The target was an HMA domain-containing protein from Pseudomonadota.

Target sequence: MSETLDVKVEGMSCGGCSSRLEKALLEIPGVTDVKASHETGDVRVTTDGAAVPRAALETVIEETGFDIARG

Starting antibody Fv, with the heavy and light chains each numbered sequentially: VH: EVQLVQSGAEVKKPGSSVKVSCKASGGIFKNYPISWVRQAPGQGLEWMGVINPLKGTANYAQKFQGRVTITADESTSTAYMELSSLRSEDTAVYYCARDDSPKHPTNLHYWGQGTLVTVSS VL: NFMLTQPHSVSESPGKTVTISCTRSSGSKKIRLVQWYQQRPGSAPTTVIYEDDKRPSGVPDRFSGSIDSSSNSASLTISGLKTEDEADYYCQSYNYVSRYSVFGGGTKLTVL

In silico complex, binder last:
């Protein structure tokens, strides 16, 4: 059963930046699709039903050079 | 401008250790992971590990786990790679490298000049 | 952990086009976020392509990168070959989950 997770990201200023983030997040076991918008900072991650910890998503987002928006 | 300046060449005996330094300029030092890559004579590039100075954590290639220690000193903007229990096959040029973008450990855009370490009896 | 495999050497004449492949090992995830480095004798590597297909400032547009998902490989393509392009070329990719990097074995390009 697929599920989606939504994260708001800061520092993603261009299409190249969103593409880098999408490709990096696909390395996470259980992630099957990623849609990132550099225009809104919205990132939607689709999983195959495996438990993907939000902390794992956040770690990869930060390692690709971006920050998690909290508010 | 970004510059990575490494310590000079060293000649070491088998069984000893070597510590290579990499002084970074340009940007806030703690924001940029520093990677270490070596190249034996006539061979390819081999990734050794990376330090994240902001978190103070390092990750190592499995081959070097237990023999390599990568550290950083923010006060001097210098990263270090120490390789212990040296063997002749550790003879190589050792490079430090980092990305243009903060926090990003993968795109090795800037490279140090390299440090030749020769291990001979 | 995965491996990246490159041909040991390639050669081509000035003015022609060459393609250097970089294949990620079978049974692993798809190849992505590949860097390409050029290394001339006696020098540190320099980046010619990053993040699959992006070119740093100062790198001529005759250098291009691409991904072929069906063969799980990346390619560096150099058109309009010049004698100055003779060098060793390495592909590299980073695993963001396990936090390690992998280099391909390198390809010696000879321009005849």
């Amino acid at each position: 059963m697929s599920e989606t997770l939504d994260v708001k990201v800061e520092g993603m200023s261009c299409g190249g930046c969103s593409s880098r983030l999408e490709k990096a997040l696909l390395e996470i076991p259980g992630v099957t699709d990623v849609k990132a918008s550099h225009e809104t900072g919205d990132v939607r991650v689709t999983t195959d039903g495996a438990a993907v910890p939000r902390a794992a998503l956040e770690t990869v987002i930060e390692e690709t050079g971006f920050d998690i928006a909290r508010g | 401008e970004v510059q990575l300046v490494q310590s000079g060449a060293e000649v070491k005996k088998p069984g000893s250790s070597v510590k290579v330094s990499c002084k970074a300029s340009g940007g806030i030092f703690k924001n940029y992971p520093i990677s270490w890559v070596r190249q034996a004579p006539g061979q390819g590039l081999e990734w050794m590990g990376v330090i994240n100075p902001l978190k103070g954590t390092a990750n190592y290639a499995q081959k070097f786990q237990g023999r390599v220690t990568i550290t950083a000193d923010e006060s001097t903007s210098t990263a270090y790679m120490e390789l212990s229990s040296l063997r002749s096959e550790d003879t190589a040029v050792y490079y430090c490298a980092r990305d243009d973008s903060p926090k990003h450990p993968t795109n090795l855009h800037y490279w140090g000049q390299g440090t030749l370490v020769t291990v001979s009896s | 952990n995965f491996m990246l495999t490159q041909p040991h050497s390639v050669s081509e004449s000035p003015g022609k086009t060459v393609t250097i492949s970089c294949t990620r090992s079978s049974g692993s995830k798809k190849i992505r976020l590949v860097q390409w480095y050029q290394q001339r004798p006696g020098s540190a590597p320099t980046t010619v392509i990053y993040e699959d297909d992006k070119r740093p400032s100062g790198v001529p547009d005759r250098f291009s990168g691409s991904i072929d998902s069906s063969s799980n490989s990346a390619s560096l393509t150099i058109s309009g070959l010049k004698t100055e392009d003779e060098a060793d070329y390495y592909c590299q990719s980073y695993n963001y989950v396990s936090r390690y990097s992998v280099f391909g074995g390198g390809t010696k390009l000879t321009v005849l």

Nothing was measured in a lab: every structure and outcome here was a computed prediction.

The first design put arginine in place of light Glu51, and predicted binding was reduced. The glutamate, in CDR-L2, had formed a salt bridge with target Arg20. The variant could not be placed reliably, but two facing arginines would probably repel.

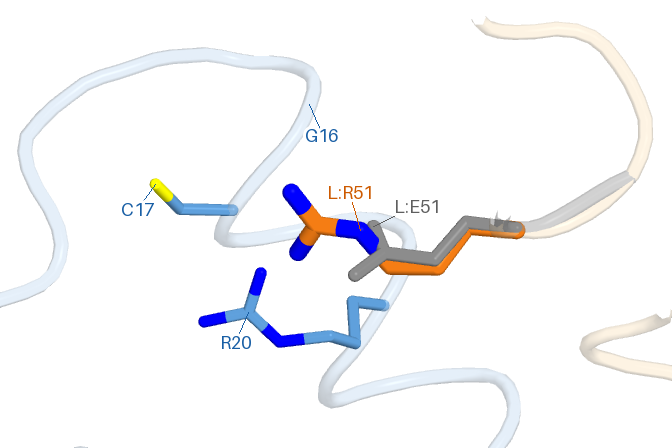
Arginine for light Glu51, laid onto the parent's pose near target Cys17 and Arg20, with the old side chain gray, the new one orange and target residues blue. Dashes in these pictures mark polar contacts in a single prediction; the discussion ignores those that don't recur across predictions.

Serine in place of light Arg32, in CDR-L1, improved predicted binding. Arginine had rested against target Lys23 and Leu26, while serine kept only the Lys23 contact. Removing a positive charge beside that lysine may have outweighed the lost packing. This design became the parent.

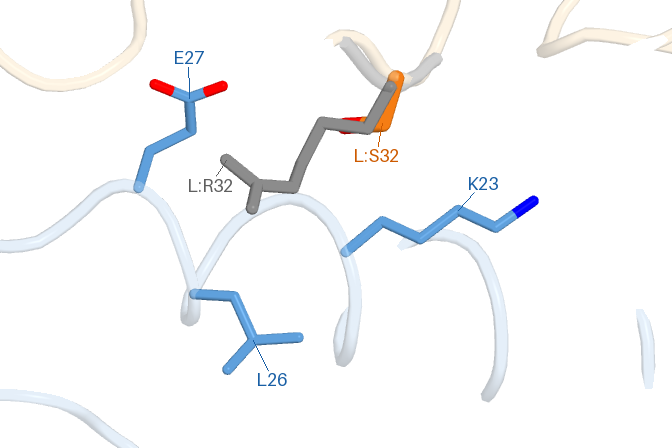
Serine for light Arg32, near target Lys23, Leu26 and Glu27.

Arginine in place of both heavy His104 and light Ser32 gave a large predicted loss. The CDR-H3 histidine had leaned on target Arg20 and Thr64, and the serine on target Lys23. No dependable pose emerged. Both swaps added positive charge near a positive target residue, so either could have contributed.

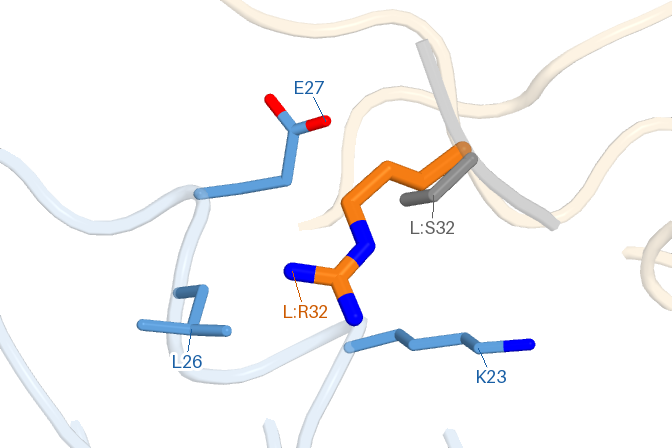
Arginine for light Ser32, laid onto the parent's pose near target Lys23, Leu26 and Glu27.

With histidine in place of heavy Lys103, the design ranked worse. This CDR-H3 lysine had paired with target Asp67 and lain against Gly65. Histidine, shorter and mostly neutral, only grazed the target, so the missing salt bridge was the likely cost.

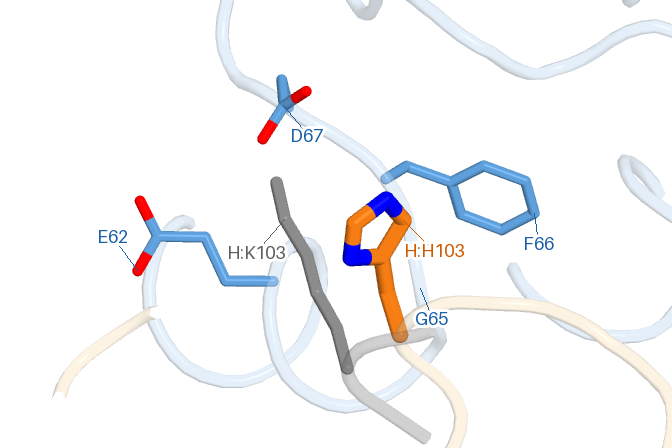
Histidine for heavy Lys103, near target Glu62, Gly65 and Asp67.

Glutamate in place of light Arg99, in CDR-L3, made predicted affinity fall sharply. The arginine had formed a salt bridge with target Glu63. The new complex was too uncertain to inspect, but the swap presumably turned attraction into repulsion.

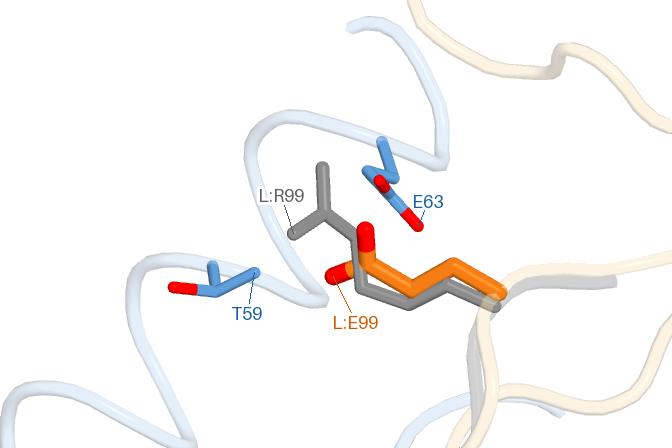
Glutamate for light Arg99, laid onto the parent's pose near target Thr59 and Glu63.

Tryptophan in place of light Asp52 was predicted to impair binding severely. The CDR-L2 aspartate had been the salt-bridge partner of target Lys23. A bulky neutral ring cannot make that bond, which was a plausible cause, although the variant's pose was unreliable.

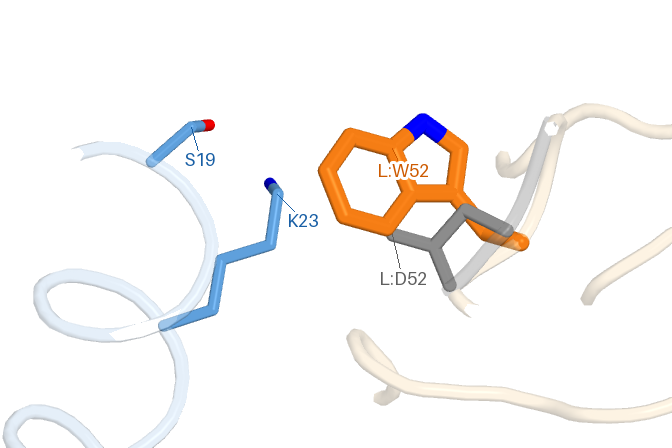
Tryptophan for light Asp52, near target Ser19 and Lys23.

The next design carried glutamate in place of light Ser32 and ranked far worse. Serine had touched target Lys23, which might seem a good partner for an acid, yet no convincing pose resulted. Repulsion from nearby target Glu27 was one possibility, but the contacts did not settle it.

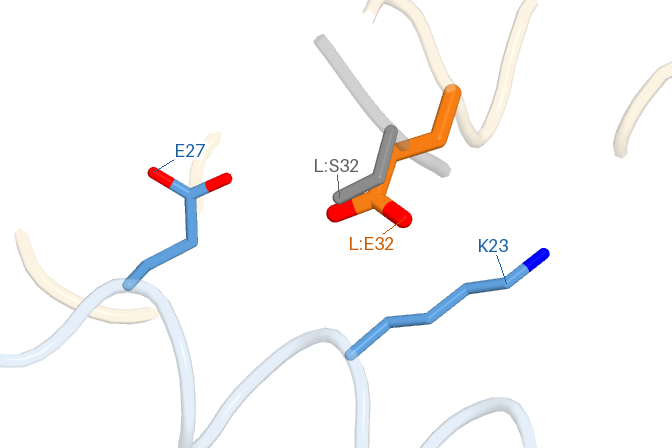
Glutamate for light Ser32, near target Lys23 and Glu27.

Arginine in place of heavy Asn52, together with serine in place of heavy His104, brought a predicted gain. The CDR-H2 asparagine had made no lasting contact, whereas the longer arginine reached target Glu63 for a salt bridge. Serine traded histidine's packing against target Arg20 and Thr64 for a hydrogen bond to the Glu63 backbone. Neither swap was tested alone, so the credit could not be divided. Both went into the new parent.

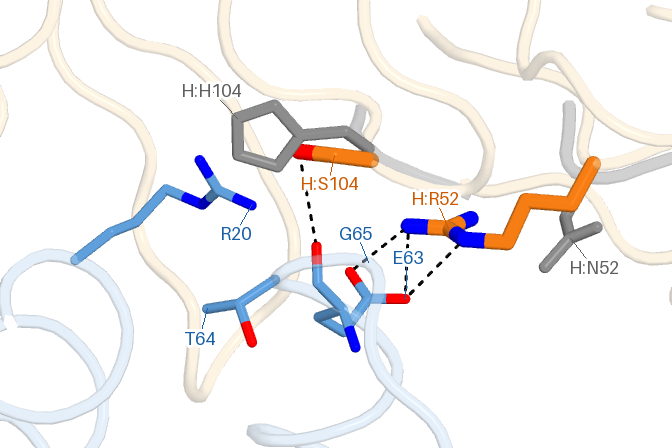
Arginine for heavy Asn52 and serine for heavy His104, near target Arg20, Glu63 and Thr64.

Tyrosine in place of heavy Pro105, in CDR-H3, reduced predicted binding. Like proline, it sat against target Glu63, and it added a hydrogen bond there. However, heavy Arg52 and light Tyr96 both lost hold of Glu63, and other light-chain contacts shifted. The larger ring may have crowded out more useful partners.

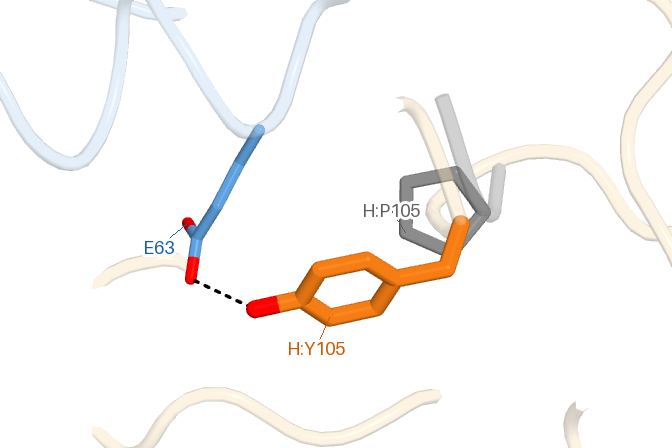
Tyrosine for heavy Pro105, near target Glu63.

With tryptophan in place of light Leu33 and serine in place of light Asp52, predicted affinity fell steeply. The CDR-L1 leucine had nestled against target Arg20, Lys23 and Ala24, while the aspartate paired with Lys23. Excess bulk against the helix and a lost salt bridge were both suspects, with no trustworthy pose to check them against.

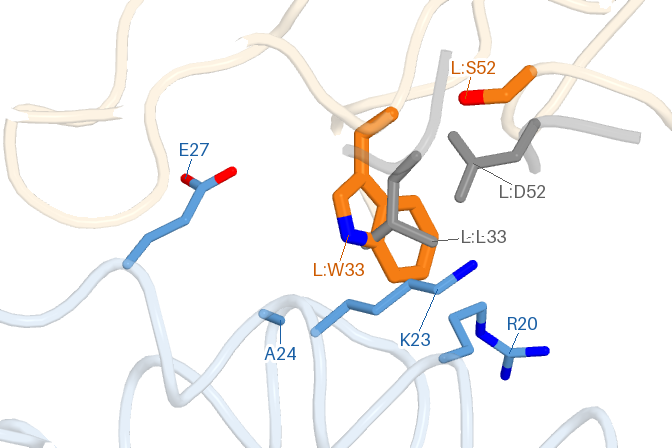
Tryptophan for light Leu33 and serine for light Asp52, near target Arg20, Lys23 and Ala24.

Valine in place of light Leu33, combined with histidine in place of light Tyr96, also produced a large predicted loss. Valine reached only target Lys23. Histidine, in CDR-L3, added contact with target Glu27 but gave up tyrosine's contact with Val60. The heavy Ser104 hydrogen bond and a salt bridge from light Arg24 to target Glu27 disappeared too. The smaller side chains probably covered the helices less well, though neither swap could be blamed alone.

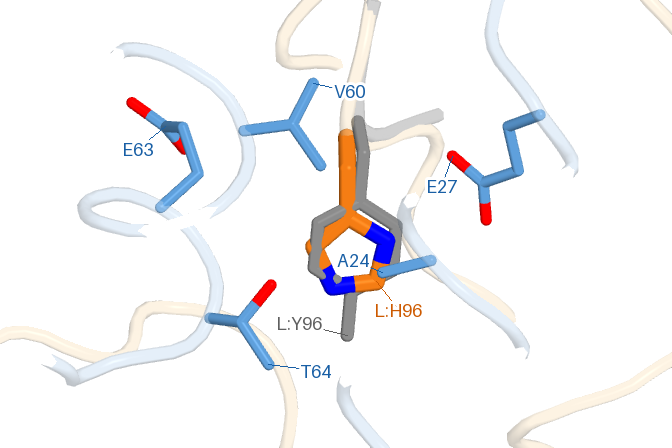
Histidine for light Tyr96, near target Ala24, Glu27, Val60 and Glu63.

Tyrosine in place of light Val97 left predicted binding essentially unchanged. This CDR-L3 position still met target Glu27 and Ile28 and now reached Pro29 and Ala56. Light Lys29 gained a hydrogen bond to the target backbone while heavy Ser104 lost one, so gains and losses may have cancelled. The parent kept valine.

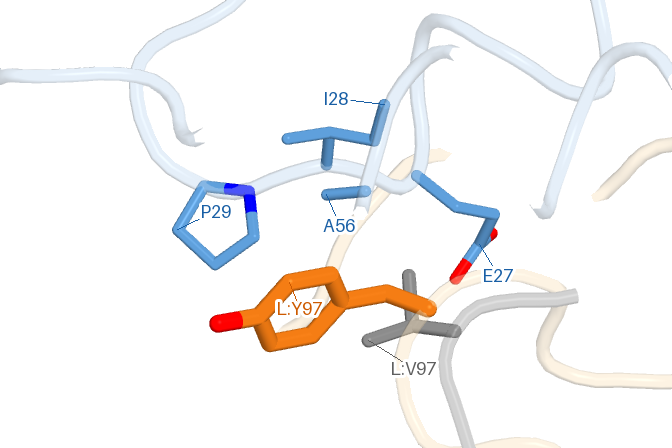
Tyrosine for light Val97, near target Glu27, Ile28, Pro29 and Ala56.

Asparagine in place of heavy Lys103 ranked worse. The short, neutral amide only brushed target Asp67, where lysine had made a salt bridge. Light Arg99 regained its bridge to target Glu63, but that apparently did not compensate.

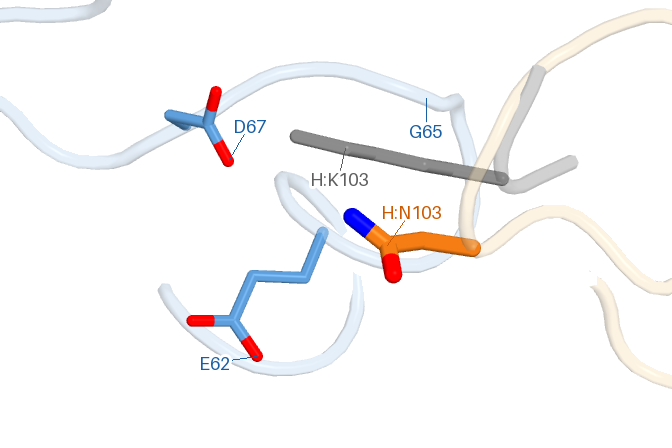
Asparagine for heavy Lys103, near target Glu62, Gly65 and Asp67.

A design with tryptophan in place of light Ser32 ranked about level with the parent, so serine stayed. Both residues rested on target Lys23. Tolerance of so large a ring suggested that charge, more than size, had counted against arginine and glutamate here.

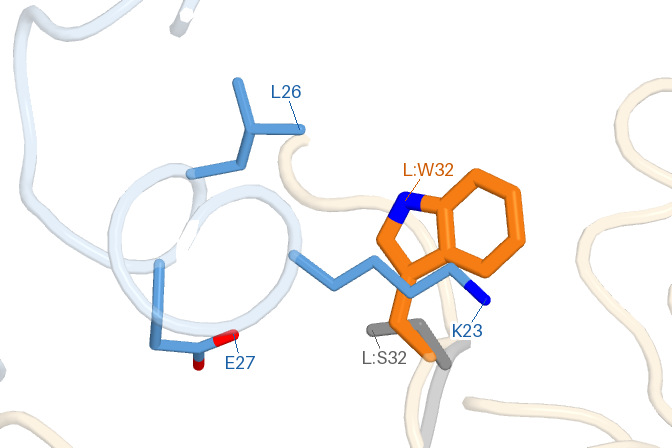
Tryptophan for light Ser32, near target Lys23, Leu26 and Glu27.

With valine in place of heavy Ser101, predicted affinity rose. Serine had made no consistent contact, and valine only skimmed target Arg20, Thr64 and Gly65. Elsewhere, heavy Lys103 and light Lys54 gained hydrogen bonds to the backbones of target Phe66 and Gly16, respectively, and light Arg99 exchanged packing for a salt bridge at target Glu63. The branched side chain may have acted indirectly by steadying CDR-H3. This design became the parent.

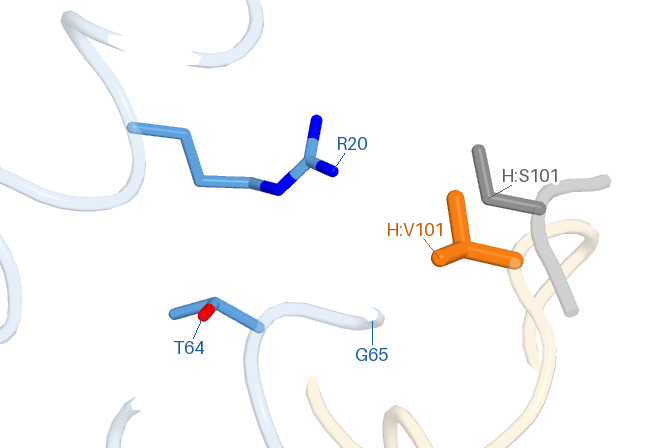
Valine for heavy Ser101, near target Arg20, Thr64 and Gly65.

Arginine in place of heavy Ser104 was predicted to impair binding. It touched target Thr64 but lost serine's hydrogen bond to the Glu63 backbone and brought positive charge close to target Arg20. The backbone bonds made by heavy Lys103 and light Lys54 also vanished, suggesting that repulsion or bulk had disturbed the wider fit.

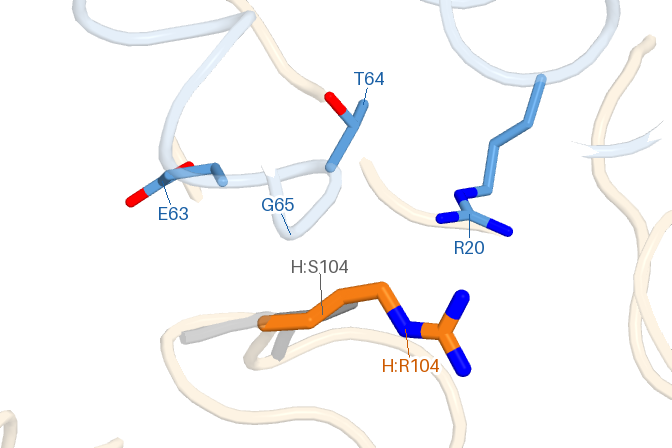
Arginine for heavy Ser104, near target Arg20, Glu63 and Thr64.

Tyrosine in place of heavy Lys103 greatly reduced predicted binding. Lysine had lain along target Glu62 and Gly65, bonded to the Phe66 backbone and paired with Asp67. Tyrosine made only glancing contacts, and light Lys54 lost its bond to target Gly16. As with histidine and asparagine, the loss of a flexible, positive side chain seemed the best explanation.

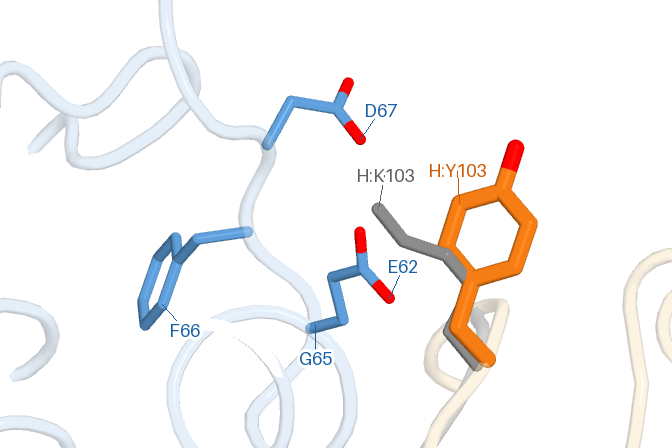
Tyrosine for heavy Lys103, near target Glu62, Gly65, Phe66 and Asp67.

The best design overall combined light Ser32 with heavy Arg52, Val101 and Ser104. It ranked far better than the start, and its interface was predicted with confidence.

Final sequence: VH: EVQLVQSGAEVKKPGSSVKVSCKASGGIFKNYPISWVRQAPGQGLEWMGVIRPLKGTANYAQKFQGRVTITADESTSTAYMELSSLRSEDTAVYYCARDDVPKSPTNLHYWGQGTLVTVSS VL: NFMLTQPHSVSESPGKTVTISCTRSSGSKKISLVQWYQQRPGSAPTTVIYEDDKRPSGVPDRFSGSIDSSSNSASLTISGLKTEDEADYYCQSYNYVSRYSVFGGGTKLTVL

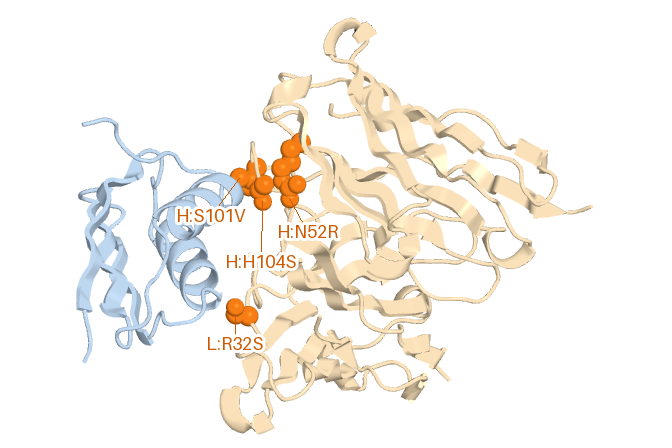
The whole final complex, with the target pale blue, the binder pale orange and side chains that differ from the start as orange spheres.

Against this target, the predictions favored matching charges patch by patch. Acids at light 51 and 52 suited target Arg20 and Lys23, while long positive side chains at light 99 and heavy 103 suited target Glu63 and Asp67. Every swap at those four binder positions ranked lower. Heavy Arg52 and the small, polar heavy Ser104 were favored as a pair around target Glu63, and valine was preferred to serine at heavy 101.

Light Leu33 and Tyr96 provided packing against the target helices and looked worth keeping, although they were changed only in double swaps. Light 32 did best uncharged, whether small or large, and light 97 accepted valine or tyrosine. The predictions argued against positive charge at light 51 or heavy 104, beside target Arg20, and against a large ring at heavy 105, where an added hydrogen bond came with the loss of a salt bridge.